Binder substitutions against LsrG

Target, the autoinducer 2-degrading protein LsrG from Thalassoglobus: MFIVTVNFKAKPDKIEEFREAILFQAKSSRDNEAGCQQFDVVISQDDPSRFFVYEIYDDAAAFEVHKNSPHSAITGERVPDLIEERDLQIWTKIDG

Starting design, an 88-residue minibinder: SKEYTKFLLELIEKVLKKIKEKVKDDPELLKMIEEIYENAKDKSGKEMLRTFSQLMGLLLQAIKRKGNKEAYKFALRLVEELFKKVNQ

This is the structural model for those sequences.
């Protein structure tokens, strides 16, 4: 399993627009990518501008398909103007 | 369902027709658009959506690579509208 996490900090005046963009991405990945097993978006209880995204793909090739998808292109045109921080990490599951 | 598949194909045809008009002077892009339709039309339901999504991704990259910023943003807007309708 190929696991991706992303921490975002949205601009204070763009929180709702970012929320809409990332939720569109999440649903599109779940619906349109055979290799997307999970795509969860959560918000910080302490800072409404902080979002955490937890993504599970079949493998690295499935993540490449995700990155090249139309919904990722759509989000990629919008998100840079909506955020202050983005930190993406890749993980390997070691249990199971 | 057959009803969902018909609905989706009609949306795909509409999107591809509009993009075709925007890039009508580019034979390579026109060929790619035809190939998207030909590969999607005989599939059903979720398989049709996934095939469209994958091949549309390739078309969007090709439009961007050719530097046609207006057509690229136009195509993105159309694809987003399609995804929103099918996600209802």
């Amino acid at each position: 399993m190929f696991i991706v996490t992303v921490n975002f900090k949205a601009k204070p005046d763009k929180i709702e627009e970012f929320r809409e963009a990332i939720l569109f991405q999440a649903k599109s990945s779940r619906d349109n990518e055979a290799g997307c097993q999970q795509f969860d978006v959560v918000i910080s209880q302490d800072d409404p501008s902080r979002f955490f995204v937890y993504e599970i793909y079949d493998d690295a090739a499935a993540f490449e398909v995700h990155k090249n998808s139309p919904h990722s292109a759509i989000t990629g045109e919008r998100v840079p103007d909506l955020i202050e921080e983005r930190d993406l990490q890749i993980w390997t599951k070691i249990d199971g | 369902s057959k009803e969902y598949t018909k609905f989706l194909l009609e949306l795909i045809e509409k999107v591809l027709k509009k993009i075709k008009e925007k890039v009508k002077d580019d034979p390579e892009l026109l060929k790619m658009i035809e190939e998207i339709y030909e590969n999607a039309k005989d599939k059903s339901g979720k398989e049709m959506l996934r095939t469209f999504s994958q091949l549309m991704g390739l078309l969007l990259q090709a439009i961007k690579r050719k530097g046609n910023k207006e057509a690229y943003k136009f195509a993105l807007r159309l694809v987003e509208e399609l995804f929103k309708k099918v996600n209802q």

The site is mostly helical, with target F24, P70, A73 and I74 offering nonpolar surface among polar residues such as N32, H71, E77 and R78. The binder meets it with helices 3 and 4. All structures and outcomes here are computed rather than measured, so real binding may differ. Substitutions are always in the binder, and each design builds on the best design so far, which changes only when a substitution is said to carry forward.

1. In helix 3, M56L+L60Y replaces two residues resting on target P70. Is it predicted to improve on the starting design? Prediction: No, a large step backward. The binder cannot be placed reliably. Tyrosine may be too bulky here, though the two substitutions are not tested separately.

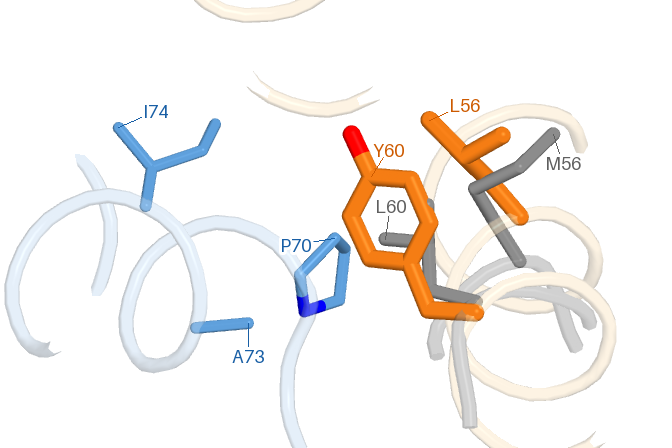
M56L+L60Y near target P70, A73 and I74, with old side chains gray, new ones orange and target residues blue. Dashes in these pictures mark polar contacts in a single prediction; the discussion ignores those that don't recur across predictions.

2. Binder E10, in helix 1, has no lasting target contact, while N87, in helix 4, lies against target K27. Does E10R+N87A improve modelled binding? Prediction: No, it is neither better nor worse. R10 finds no steady partner and A87 still meets target K27, suggesting the amide is dispensable.

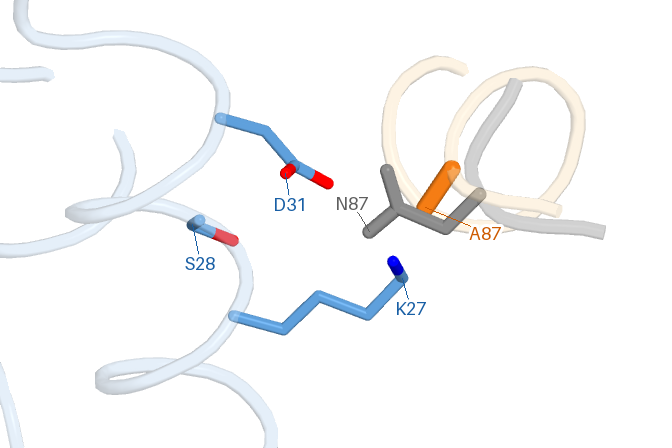
N87A beside target K27, S28 and D31.

3. In helix 3, R50 lies against target N32 and A34, and G57 grazes target N68 and P70. Does R50Y+G57M lose predicted affinity? Prediction: No, it is preserved. Y50 adds target E33, and M57 covers target N68, P70 and A73. Losses elsewhere, including binder L60's contact with target P70, may offset these gains.

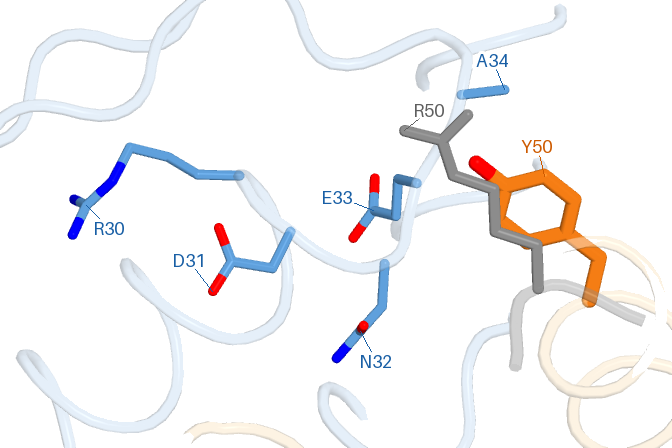
R50Y beside target N32, E33 and A34.

4. Binder K73, in helix 4, only brushes target E77. Is K73G expected to make the binder stickier? Prediction: No, likely unchanged. G73 has no steady contact and binder E80 leaves target F24. The lysine apparently contributes little at this stage.

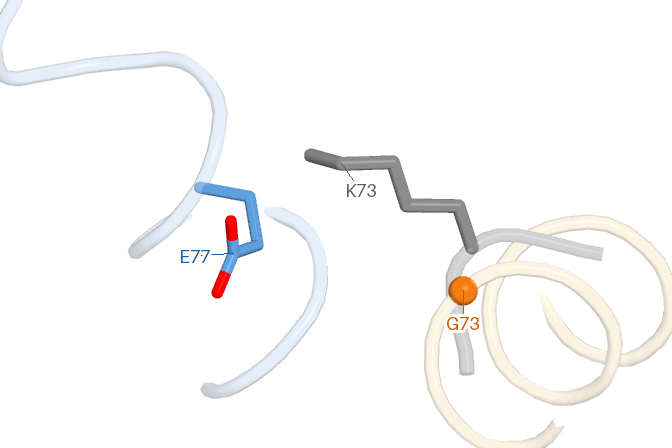
K73G beside target E77.

5. In helix 4, Y72 rests on target E77, and K84 sits near the likewise positive target R78. Is Y72E+K84L predicted to beat the best design so far? Prediction: No, a step backward. No dependable complex emerges. Placing a negative charge near target E77 may cost more than removing the positive pair gains.

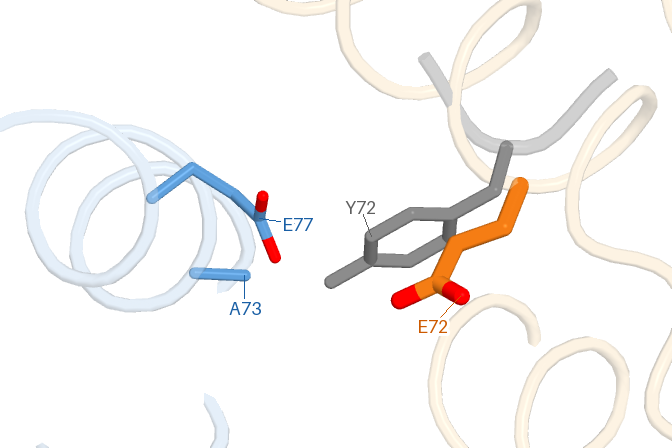
Y72E beside target A73 and E77.

6. Binder L60 leans on target P70. Does L60S improve computed binding? Prediction: No, it is about the same. The small, polar serine loses that contact, but binder L76 now reaches target P70 and binder F83 reaches target N32, so helix 4 may compensate.

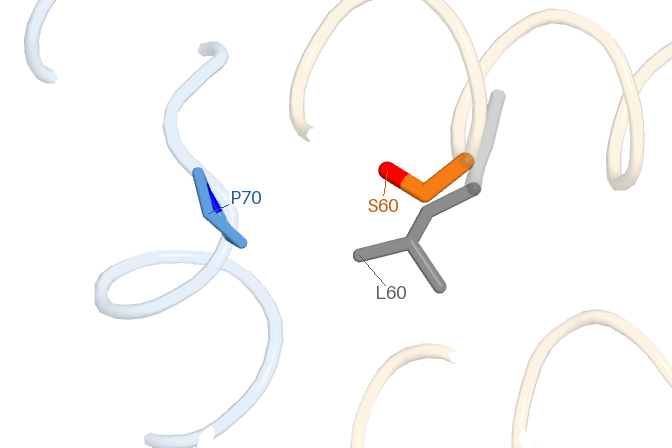
L60S beside target P70.

7. In helix 4, V79 touches target I74, while E80 touches target F24 and I74 and forms a salt bridge with target R78. Does V79E+E80D lose predicted affinity? Prediction: Yes, a great deal. The binder's position becomes uncertain. E79 probably pushes charge against nonpolar surface, and the shorter D80 may not sustain the bridge.

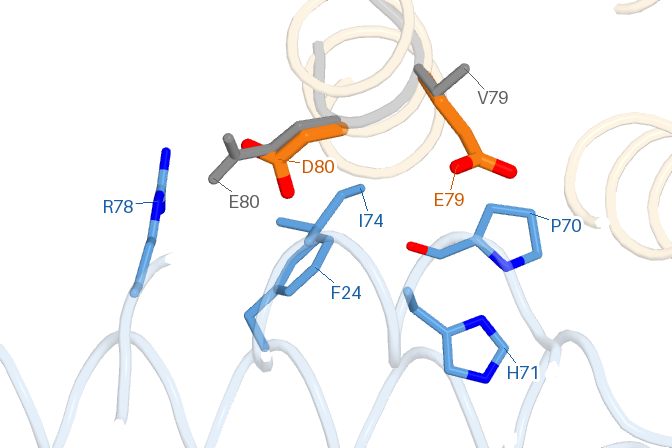
V79E+E80D, overlaid on the earlier design's pose, near target F24, I74 and R78.

8. Binder F83, in helix 4, nestles against target F24, P70 and H71. Is F83V expected to make the binder stickier? Prediction: No, likely less sticky. No convincing arrangement is found, plausibly because valine cannot span the surface that the aromatic ring covers.

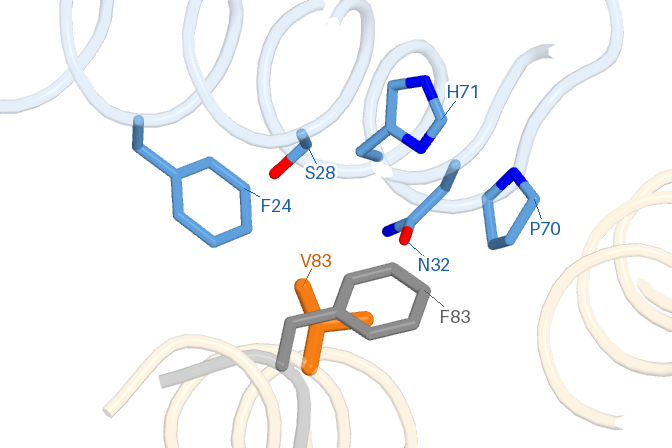
F83V beside target F24, P70 and H71.

9. In helix 3, S53 contacts target P70, and G57 skims target N68 and P70. Is S53A+G57Q predicted to improve on the best design so far? Prediction: No, a large step backward. The complex is too uncertain for contacts to explain why, and either substitution could be responsible.

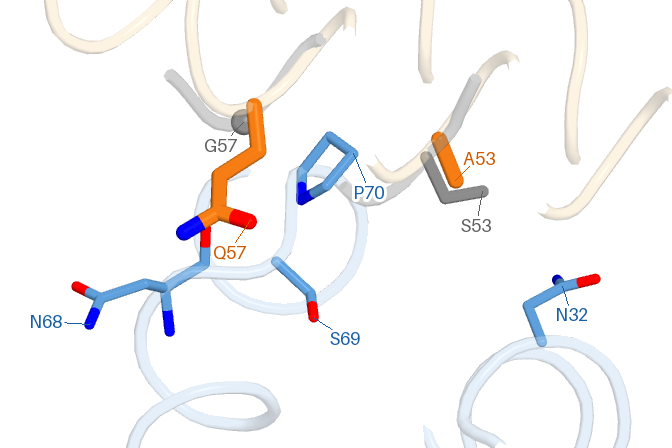
S53A+G57Q beside target N32, N68 and P70.

10. Binder L76 lies against target A73, I74 and E77, and binder F83 against target F24, P70 and H71. Does L76V+F83E improve modelled binding? Prediction: No, a regression. The binder has no reliable placement. Shrinking one nonpolar side chain and charging another probably spoils the hydrophobic face of helix 4.

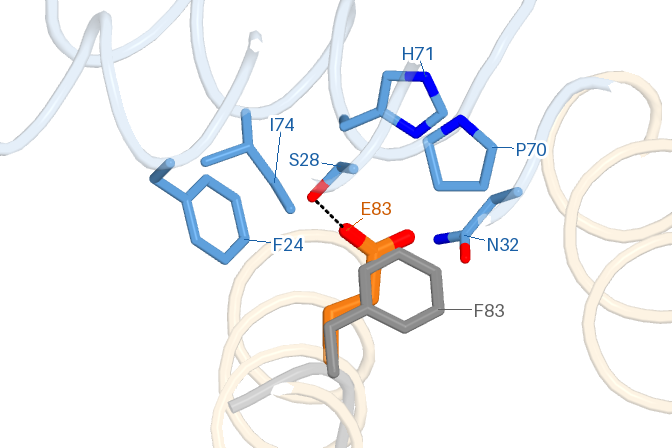
F83E beside target F24, P70, H71 and I74.

11. Binder V79 touches target I74. Does V79I lose predicted affinity? Prediction: No, it holds steady. The slightly larger I79 keeps that contact and adds target P70, which binder M56 lets go, perhaps an even trade.

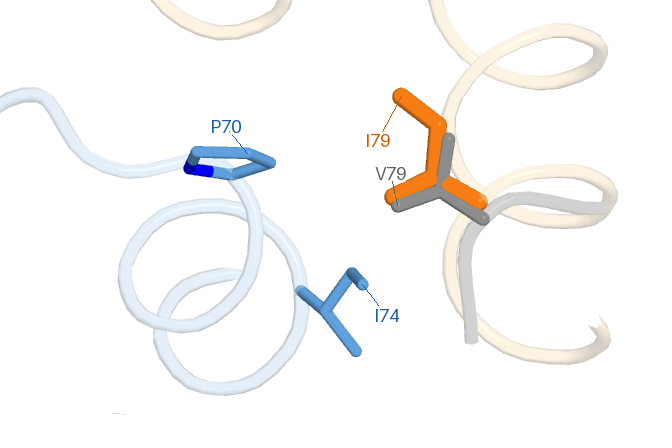
V79I beside target P70 and I74.

12. Binder F83 meets target F24, P70 and H71, and binder N87 meets target K27. Is F83Y+N87A expected to make the binder stickier? Prediction: Yes, likely stickier, and both substitutions carry forward. Y83 keeps the ring's partners and adds target N32, while A87 only grazes target K27. Since N87A appears neutral in design 2, tyrosine is the likelier cause, its hydroxyl perhaps suiting the polar edge of this patch.

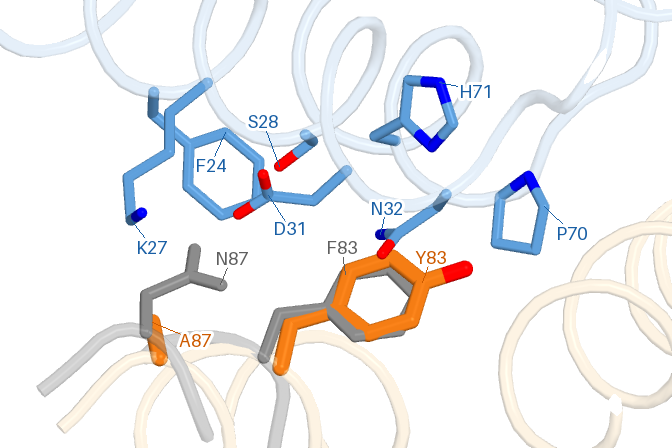
F83Y+N87A beside target F24, K27, N32, P70 and H71.

13. Binder R50 now lies along target N32, E33 and A34 and hydrogen-bonds to the backbone of target D31. Binder K64, in helix 3, has no steady partner. Is R50F+K64Q predicted to beat the best design so far? Prediction: No, roughly equal. F50 keeps the packing without the hydrogen bond, suggesting that bond matters little.

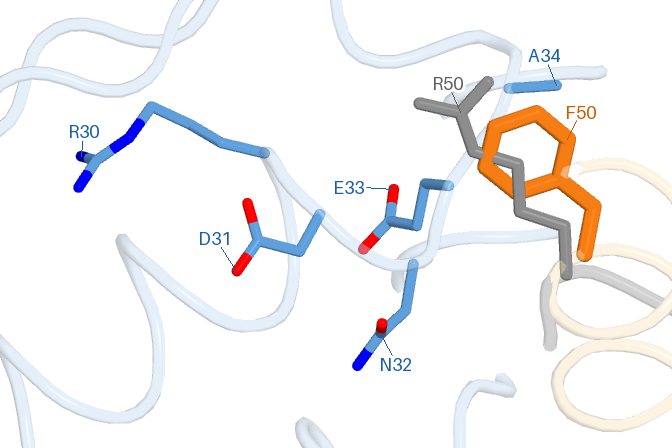
R50F beside target D31, N32, E33 and A34.

14. Binder L60 rests on target P70. Does L60I improve computed binding? Prediction: Yes, a large improvement, and it carries forward. I60 stays on target P70. Elsewhere, binder Y72 gains a hydrogen bond to target E77, and binder Y83 gains one to target H71 while trading target P70 for S28. Isoleucine branches nearer the backbone, which may seat the helices so that both tyrosines align better.

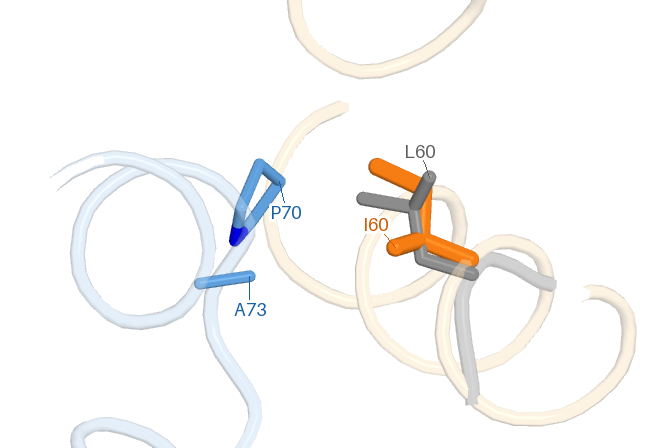
L60I beside target P70 and A73.

15. Binder R50 engages target D31 through A34, and binder G57 brushes target N68, S69 and P70. Does R50F+G57M lose predicted affinity? Prediction: Yes, sharply. No trustworthy complex forms. R50F is tolerated in design 13, which points to crowding by methionine. Yet G57M is tolerated in design 3, so any crowding seems to depend on the surrounding substitutions.

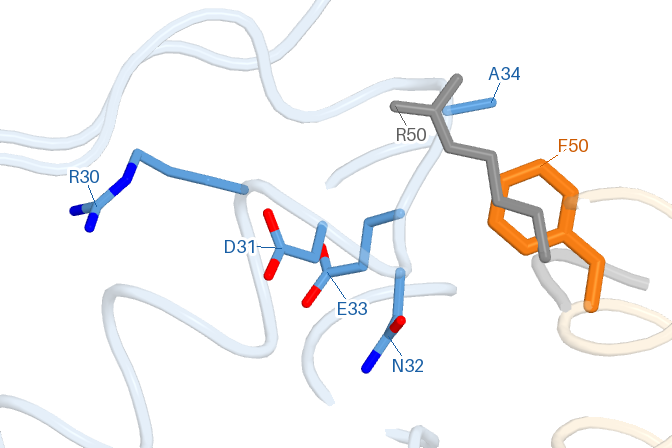
R50F near target R30 through A34.

16. Binder S53 now lightly touches target N32 and P70, and binder M56 sits on target P70. Is S53Y+M56L expected to make the binder stickier? Prediction: No, likely unchanged. Y53 presses on both target residues, L56 keeps target P70, and binder K64 forms a salt bridge with target E77. Binder L49 and Y83 lose target N32, possibly cancelling the gains.

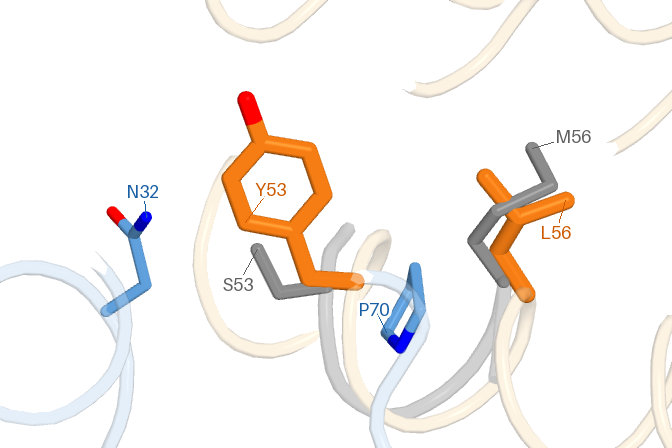
S53Y+M56L beside target N32 and P70.

17. S53D replaces the same serine near target N32 and P70. Is it predicted to improve on the best design so far? Prediction: No, a large step backward. D53 hydrogen-bonds to target N32 and H71, but binder Y72 loses its bond to target E77. Stripping water from a carboxylate may cost more than the new bonds repay.

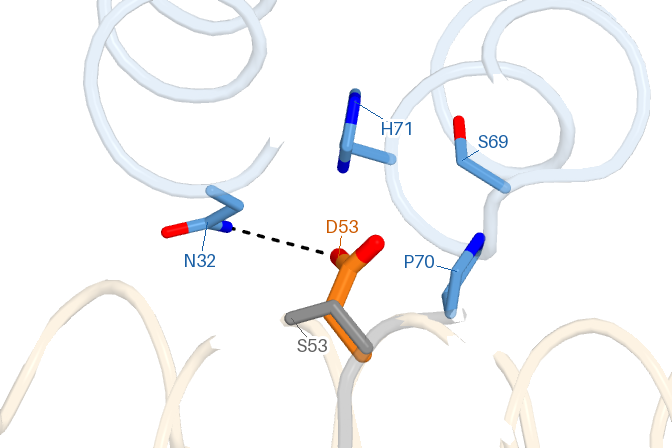
S53D beside target N32, P70 and H71.

18. Binder E80 touches target F24 and I74 and pairs with target R78, while binder A87 grazes target K27. Does E80Q+A87V improve modelled binding? Prediction: No, a regression. V87 sits more fully on target K27, but Q80 retains only target I74. The lost salt bridge is a likely cause, though it is not tested alone.

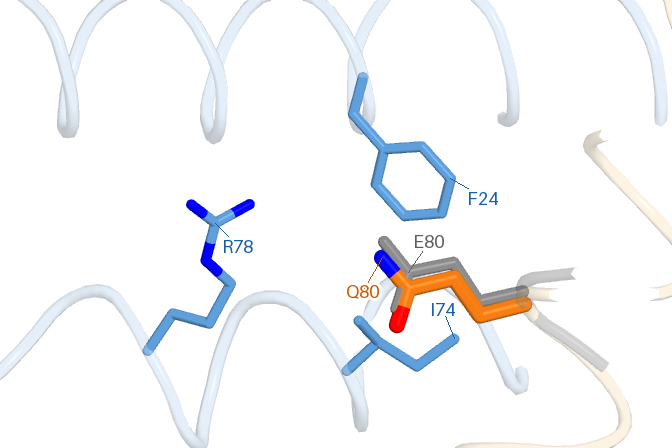
E80Q beside target F24, I74 and R78.

19. In helix 3, L49 contacts target N32, and Q54 contacts target V65. Does L49M+Q54E lose predicted affinity? Prediction: No, it gains, and both substitutions carry forward. M49 only brushes target N32, E54 stays on target V65, and binder R50 loses its hydrogen bond to target D31. These contacts do not explain the gain.

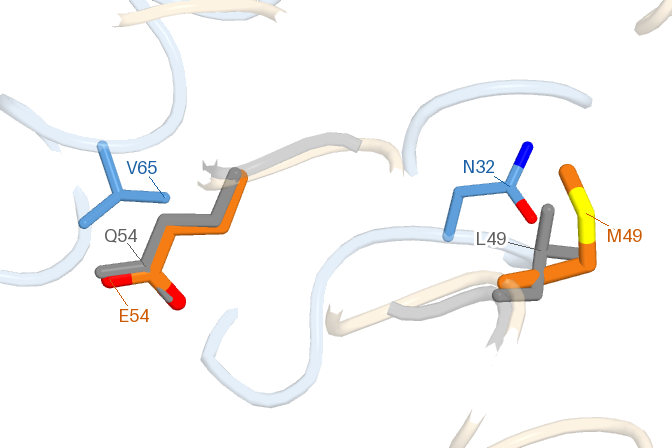
L49M+Q54E beside target N32 and V65.

The best design overall is design 19, which carries L49M+Q54E+L60I+F83Y+N87A. It is predicted to be far better than the start, with a confidently modelled interface.

Final sequence: SKEYTKFLLELIEKVLKKIKEKVKDDPELLKMIEEIYENAKDKSGKEMMRTFSELMGLLIQAIKRKGNKEAYKFALRLVEELYKKVAQ

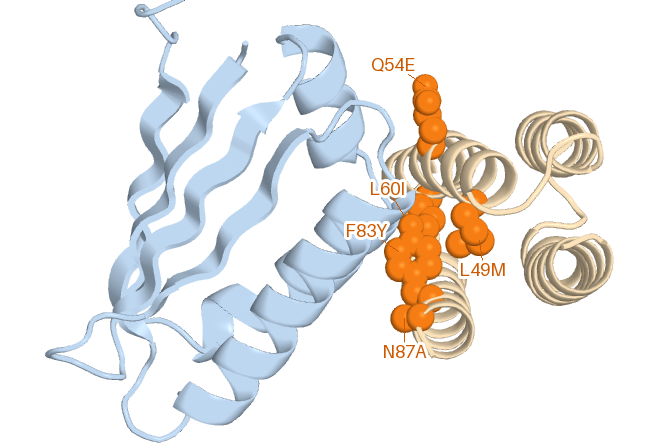
The final complex, with the target pale blue, the binder pale orange and side chains that differ from the start as orange spheres.

The predictions favor a binder whose helix 4 covers the target's nonpolar patch and pairs with the polar residues around it. Hydrophobic L76 lies on target A73 and I74, and valine or isoleucine at 79 sits by target P70 and I74. Glutamate at 80 reaches target R78, while tyrosines at 72 and 83 combine packing with hydrogen bonds to target E77 and H71, respectively. On helix 3, the predictions favor isoleucine at 60 against target P70, along with M49 and E54 taken together. Binder position 50 can accept arginine or an aromatic ring, and alanine suffices at 87.

The predictions disfavor aspartate at binder position 53 and loss of the ring at 83. On the weaker evidence of paired substitutions, they also argue against acidic residues at 72 or 79, a shorter or uncharged residue at 80, tyrosine at 60 and, in some settings, a long side chain at 57.